# Nanobody contacts on a Streptomyces DUF3846 protein

The nanobody covers a surface of the Streptomyces DUF3846 domain-containing protein where strands meet a helix. The strands offer backbone hydrogen bonds, and hydrophobic side chains from both elements form a patch bordered by charged residues. All structures and binding outcomes here are computational estimates, and none has been measured.

Target sequence: MPPITIASSDDHRFALIIQPTGAFRLLAWLPVSTPHHALCCDTARPVDLTTTLTLWIDQDAAAYGEKPNRAAHGLIQLYRPAPLPYVGNVVLTGTPDSDGTAAGLSRPQALALIDLYLDTATVGLMPRPRS

Starting nanobody: QWQLVESGGGLVQAGGSLRLSCTASGRTDSIGSMGWYRQTAGNEREWVAYILLADFTLYADSVKGRFTISRDNAKNTVYLQMNSLKPEDTAVYYCAALLDAGVFPINLDNIDSWGQGTPVTVSS

Backbone model:
């Protein structure tokens, strides 16, 4: 079965999940999609990174023995300094609407975020000379 | 299970172009994402380009603007168009595939299938 062509960049149909391993997954973000389902948790907590970008975390992930997400930490530090990495998988979406519903990322947002993540993950995961 | 076969490598002068192809056979209805890596003697394989779901295309900084990855799902084939080639592009180029269409692998050990490689030599 051929892959489904995704609609244009203005459809806000994407989310990004970053795993503690450093791998990322681009998600199709549908009207029924929710951060707590994407995180497989009871309650996802939002952390606003910009006016158009929200991070979602499972605040109970450490209690379940999940690992610190050092890979995502590098990216998050560019927006919002934090002393410690969040634990477990993290999900990036657009800013929630007035009802608290998480909006998707547009195609340009998702691509820019992936490019930025790869730049920060490469520096954090693979040694590079400082300039 | 999967067999990935690269073609299109060869010798080319600097400034020239090559188009690499990678065709998947076997259980191709399960291939999700695909990419290209390259390796020089004595070094680890390095990422070149990757294509994810919805044809999101990603490139290493060293090849941005010169290389273009594309995919023909009807033929189970991914292509790497390499333009404005430089001697530092000389390497064995490997095709890689993952089952998950949205996943980009940070660790090369997580790649599900590799091709045998196709050598590219760019002479100055």
């Amino acid at each position: 079965m051929p892959p489904i062509t995704i609609a244009s960049s203005d459809d806000h149909r994407f989310a990004l999940i970053i795993q503690p391993t450093g791998a990322f997954r681009l998600l199709a973000w549908l009207p029924v999609s929710t951060p707590h389902h994407a995180l497989c948790c009871d309650t996802a907590r939002p952390v606003d990174l910009t006016t158009t970008l929200t991070l979602w975390i499972d605040q109970d992930a450490a209690a379940y023995g999940e690992k610190p997400n050092r890979a995502a930490h590098g990216l998050i530090q560019l927006y919002r300094p934090a002393p410690l990495p969040y634990v477990g998988n993290v999900v990036l979406t657009g800013t929630p609407d007035s009802d608290g519903t998480a909006a998707g990322l547009s195609r340009p947002q998702a691509l820019a975020l992936i490019d930025l993540y790869l730049d920060t993950a490469t520096v954090g995961l693979m040694p590079r000379p400082r300039s | 299970q999967w067999q990935l076969v690269e073609s299109g490598g060869g010798l080319v002068q600097a400034g020239g172009s090559l188009r690499l192809s990678c065709t998947a056979s076997g259980r191709t209805d399960s291939i999700g994402s695909m990419g290209w890596y390259r390796q020089t003697a004595g070094n680890e394989r390095e990422w070149v380009a990757y294509i994810l779901l919805a044809d999101f295309t990603l490139y290493a900084d060293s090849v941005k603007g010169r290389f273009t990855i594309s995919r023909d799902n009807a033929k189970n084939t991914v292509y790497l168009q390499m333009n404005s080639l430089k001697p530092e592009d000389t390497a064995v180029y490997y095709c890689a595939a993952l089952l998950d269409a949205g996943v980009f692998p940070i660790n090369l050990d997580n790649i599900d299938s590799w091709g045998q490689g196709t050598p590219v030599t760019v002479s100055s």

Each mutant is built on and compared with the template, the best design so far, which is initially the starting nanobody. Residues belong to the binder unless identified as the target's.

## CDR2 and the hydrophobic patch

F56W/D100W is predicted to make the binder far less sticky toward the target. In the template, CDR2 residue F56 lies among target F14, L26, R107, A110 and L111, while D100 in CDR3 forms a salt bridge with target R25. The mutant cannot be placed reliably. Tryptophan may crowd the first site and cannot keep the charge pair at the second, but the two effects are not separated.

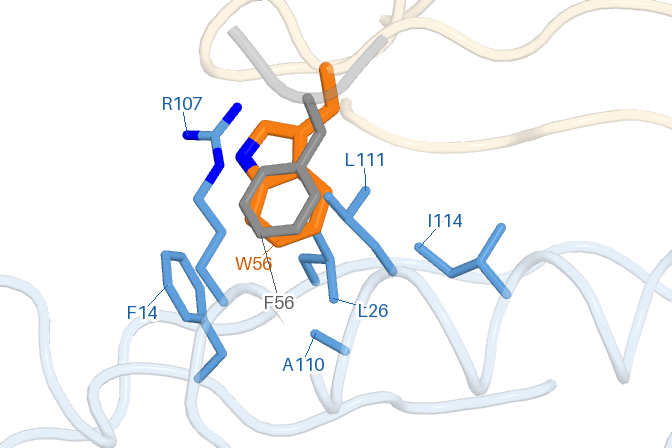
F56W beside target F14, L26, R107 and L111, with the old side chain gray, the new one orange and target residues blue. Dashes in these pictures mark polar contacts in a single prediction; the text counts only contacts that most of the models share.

F56Q/V103Y seems to hurt predicted binding severely. Glutamine puts a polar amide in place of the aromatic ring, and tyrosine enlarges a CDR3 residue that rests against target R25. No dependable pose emerges, and either mutation could be responsible.

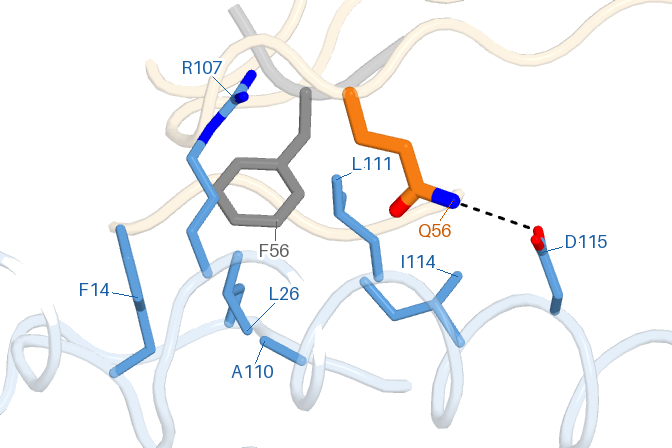
F56Q with target F14, L26, R107, A110 and L111.

Relative to the template, F56N/L58I is modelled as a poorer binder. Asparagine gives up the ring's broad hydrophobic surface, while isoleucine changes the branching of the CDR2 side chain touching target I114. Losing the ring is the larger chemical change, but the pose is uncertain and neither mutation is tested alone.

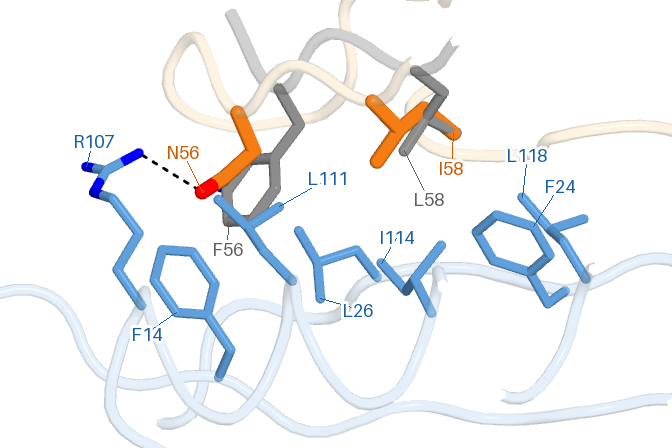
F56N/L58I with target F14, F24, L26, L111 and I114.

The L58E mutant falls far short of the template in computed binding. L58 makes a nonpolar contact with target I114, and the glutamate form has no reliable placement. A likely reason is the cost of stripping water from a carboxylate against a hydrophobic surface.

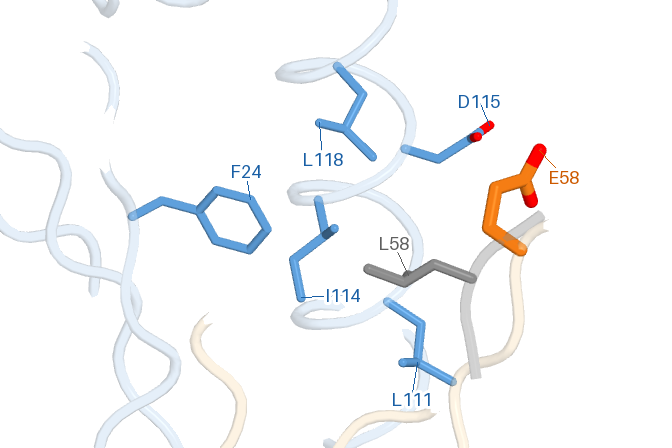
L58E near target L111, I114, D115 and L118.

Against the target, the L58Y form is expected to perform far worse than the template. Its bound geometry is unresolved, but the result suggests that the space beside target I114 suits a compact aliphatic group better than a long, rigid ring with a hydroxyl.

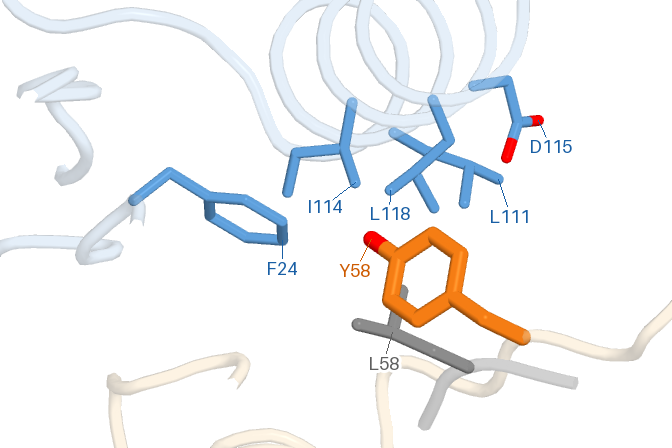
L58Y near target F24, I114, D115 and L118.

## CDR2 and CDR3 along the target strands

L53D/G102N renders the binder far less sticky in the predictions. L53 in CDR2 covers target F14 and L26, and G102 in CDR3 shares a backbone hydrogen bond with target L26. Aspartate plausibly suits those hydrophobic neighbours poorly, and asparagine may disturb the backbone pairing. With no trustworthy pose, the cause stays open.

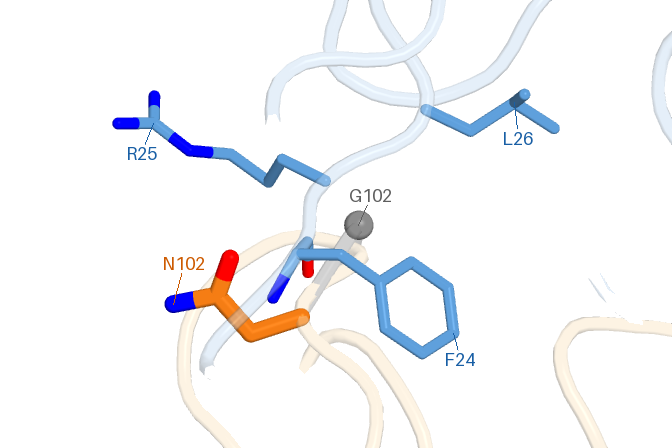
G102N alongside target F24, R25 and L26.

G102Y alone appears to do great harm to computed binding. The mutant has no well-defined complex, so the fate of the hydrogen bond to target L26 is unknown. A bulky ring may be hard to accommodate where the two backbones approach closely.

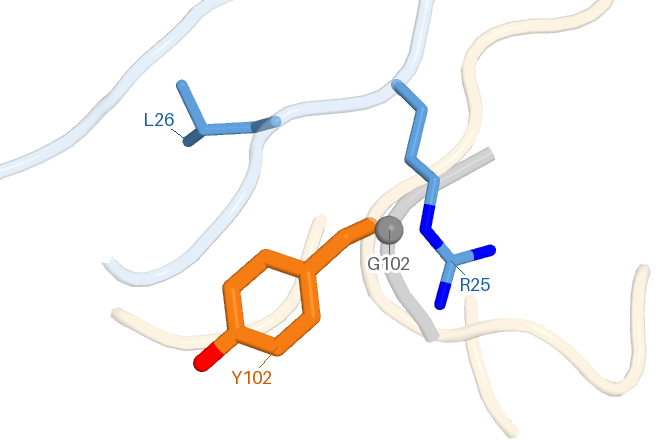
G102Y alongside target R25 and L26.

Compared with the template, F56K/G102Y gives a poorer predicted binder. The same tyrosine is now paired with a flexible, positive side chain in the hydrophobic patch, near the positive target R107. Both changes look chemically unfavorable, although the mutant cannot be positioned well enough to tell what each does.

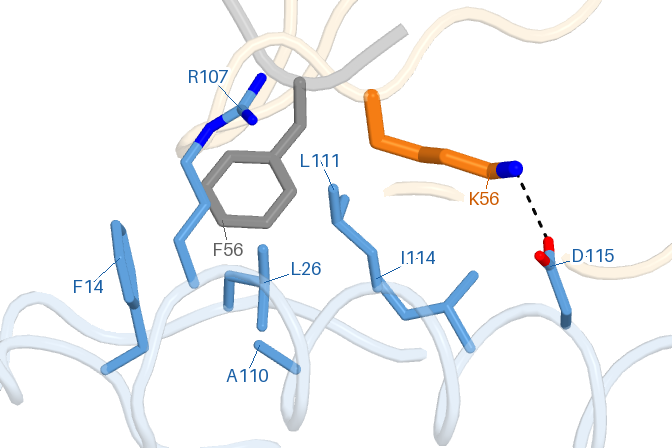
F56K among target F14, L26, R107 and L111.

In modelled binding, A54I/L58A underperforms the template by a wide margin. A54 in CDR2 touches target F14 and hydrogen-bonds through its backbone to target R107. Isoleucine could crowd that spot, while alanine at 58 may be too short to reach target I114. No credible pose distinguishes these explanations.

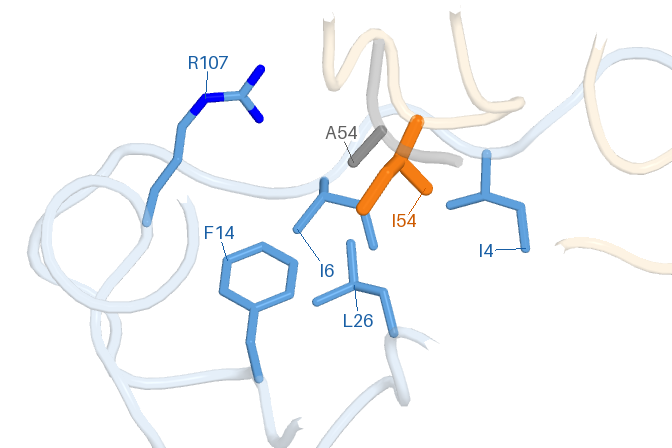
A54I laid onto the template's pose, with target I4, I6, F14, L26 and R107.

The G102D/I111M form is predicted to perform about on a par with the template, which stays unchanged. D102 keeps the backbone bond to target L26, lies against target R25 and forms a salt bridge with it. D100 loses its own bridge to that arginine, so one charge pair may simply replace another. CDR3 position 111 has no lasting target contact with either side chain. Glycine is evidently not the only workable residue at 102.

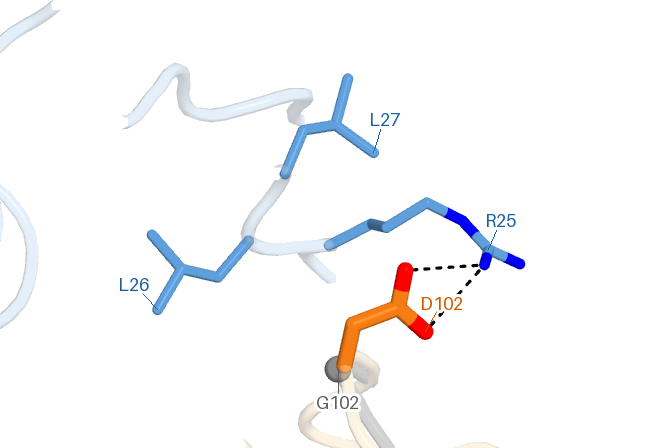
G102D with target R25, L26 and L27.

## CDR2 beside the target helix

T57P makes the binder stickier toward the target in the calculations, and this mutant becomes the template. T57 only grazes target L111, and proline just brushes target R107 and L111, but the pose shifts. D55 gains a salt bridge with target R107, F56 reaches target I114, and L52 moves from target F24 to target L26. A54 loses its contacts with target F14 and R107. Because proline restricts the backbone, the benefit probably comes from how CDR2 presents the neighbouring residues.

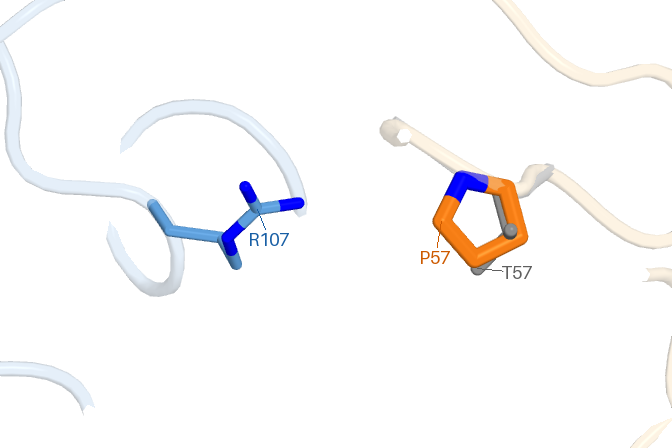
T57P near target R107, with the old binder laid onto the new pose.

## The CDR3 flank and the helix contact

I106E looks very damaging to predicted binding. In the template, this CDR3 isoleucine sits against target G22, A23 and L125, none of which offers a countercharge. The mutant finds no convincing pose, possibly because glutamate is costly to bury there.

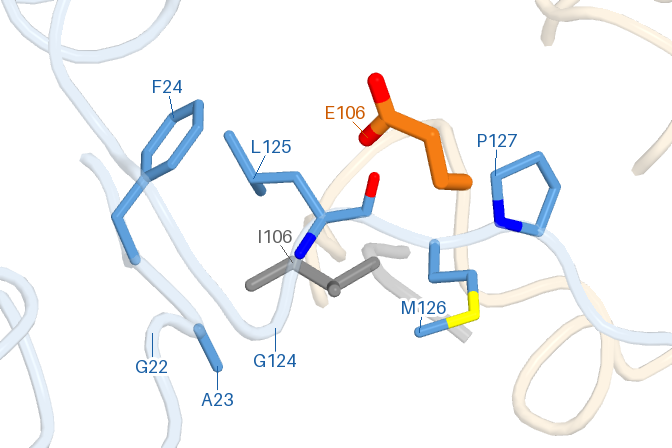
I106E laid onto the template's pose, with target G22, A23 and L125.

Relative to the template, M34A/L58I is computed to be a better binder, and both mutations are carried forward with T57P. Position 34 in CDR1 makes no steady target contact before or after, and I58 touches target I114 as leucine does. These contacts do not explain the gain, which could reflect a subtler fit at 58 or a change within the nanobody.

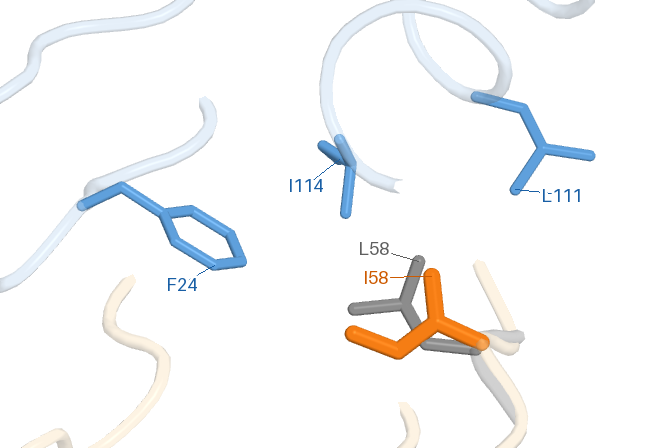
L58I with target F24, L111 and I114.

The A54E/I106A mutant outperforms this template in predicted binding and replaces it. Neither alanine nor glutamate at 54 holds a target contact in this background. A106 keeps the contacts with target G22 and A23 and adds target T21. The pose shifts, with the A101 backbone gaining a hydrogen bond to target R25 as D100 loses its salt bridge. The smaller side chain may let CDR3 settle closer, but its share cannot be separated from that of A54E.

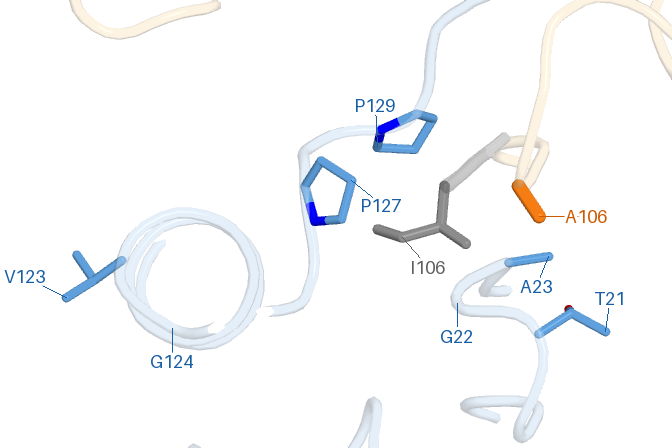
I106A with target T21, G22 and A23.

Against the target, the I58L/G102N form is expected to do far worse than the template and is not kept. Locally little seems lost: L58 retains target I114 and adds target L118, while N102 keeps the backbone bond to target L26 and also leans on that residue. However, the binder shifts. Although D100 regains its bridge to target R25, L52 leaves target F24, which it touches again in the current template, and L53 leaves target F14 and L26. This lost hydrophobic cover probably outweighs the gains, and either mutation could drive the shift.

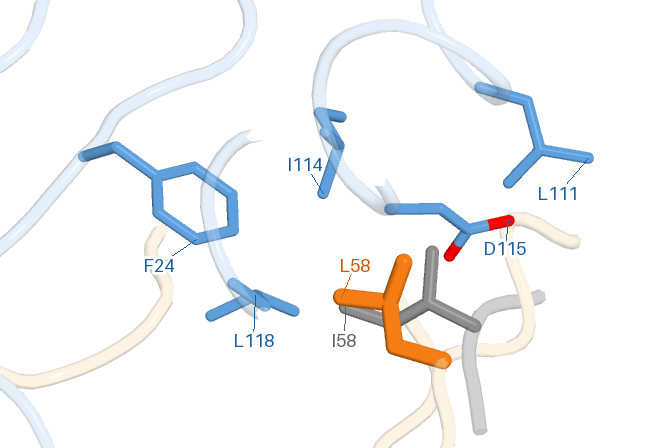
I58L with target F24, L111, I114 and L118.

## The whole interface

The best design carries M34A/A54E/T57P/L58I/I106A. It is predicted to bind far better than the starting nanobody, and its interface is modelled with confidence.

Final nanobody: QWQLVESGGGLVQAGGSLRLSCTASGRTDSIGSAGWYRQTAGNEREWVAYILLEDFPIYADSVKGRFTISRDNAKNTVYLQMNSLKPEDTAVYYCAALLDAGVFPANLDNIDSWGQGTPVTVSS

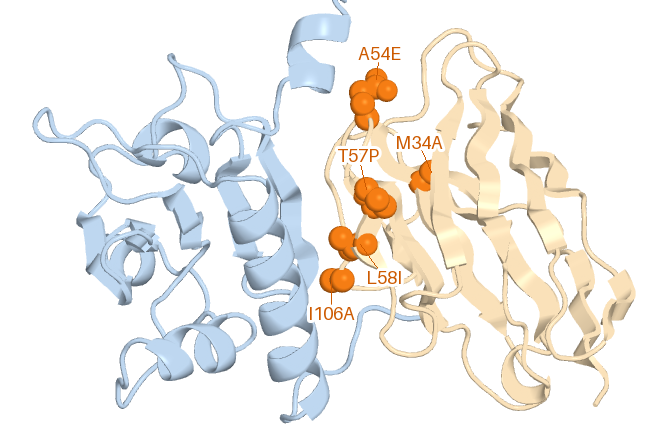
The final complex, with the target pale blue, the binder pale orange and side chains that differ from the start as orange spheres.

The predictions favor a CDR2 that covers the hydrophobic patch: leucines at 52 and 53 over target F14, F24 and L26, phenylalanine at 56 between strands and helix, and a branched aliphatic residue at 58 against target I114. Proline at 57 appears to support this arrangement, with D55 paired to target R107. In the framework, W47 meets target L118 and K64 pairs with target D115, though neither is varied here.

In CDR3, the favored design joins the backbones of G102 and F104 to target L26 and F24, respectively, and lays the F104 ring against target F24 and L118. A101 and V103 engage target R25, and a small nonpolar residue at 106 meets target T21 to A23. A salt bridge to target R25 seems dispensable.

The predictions argue most directly against glutamate at 58 or 106 and tyrosine at 58 or 102. Replacing F56, or introducing L53D or G102N, also looks unfavorable, though that evidence comes only from paired mutations.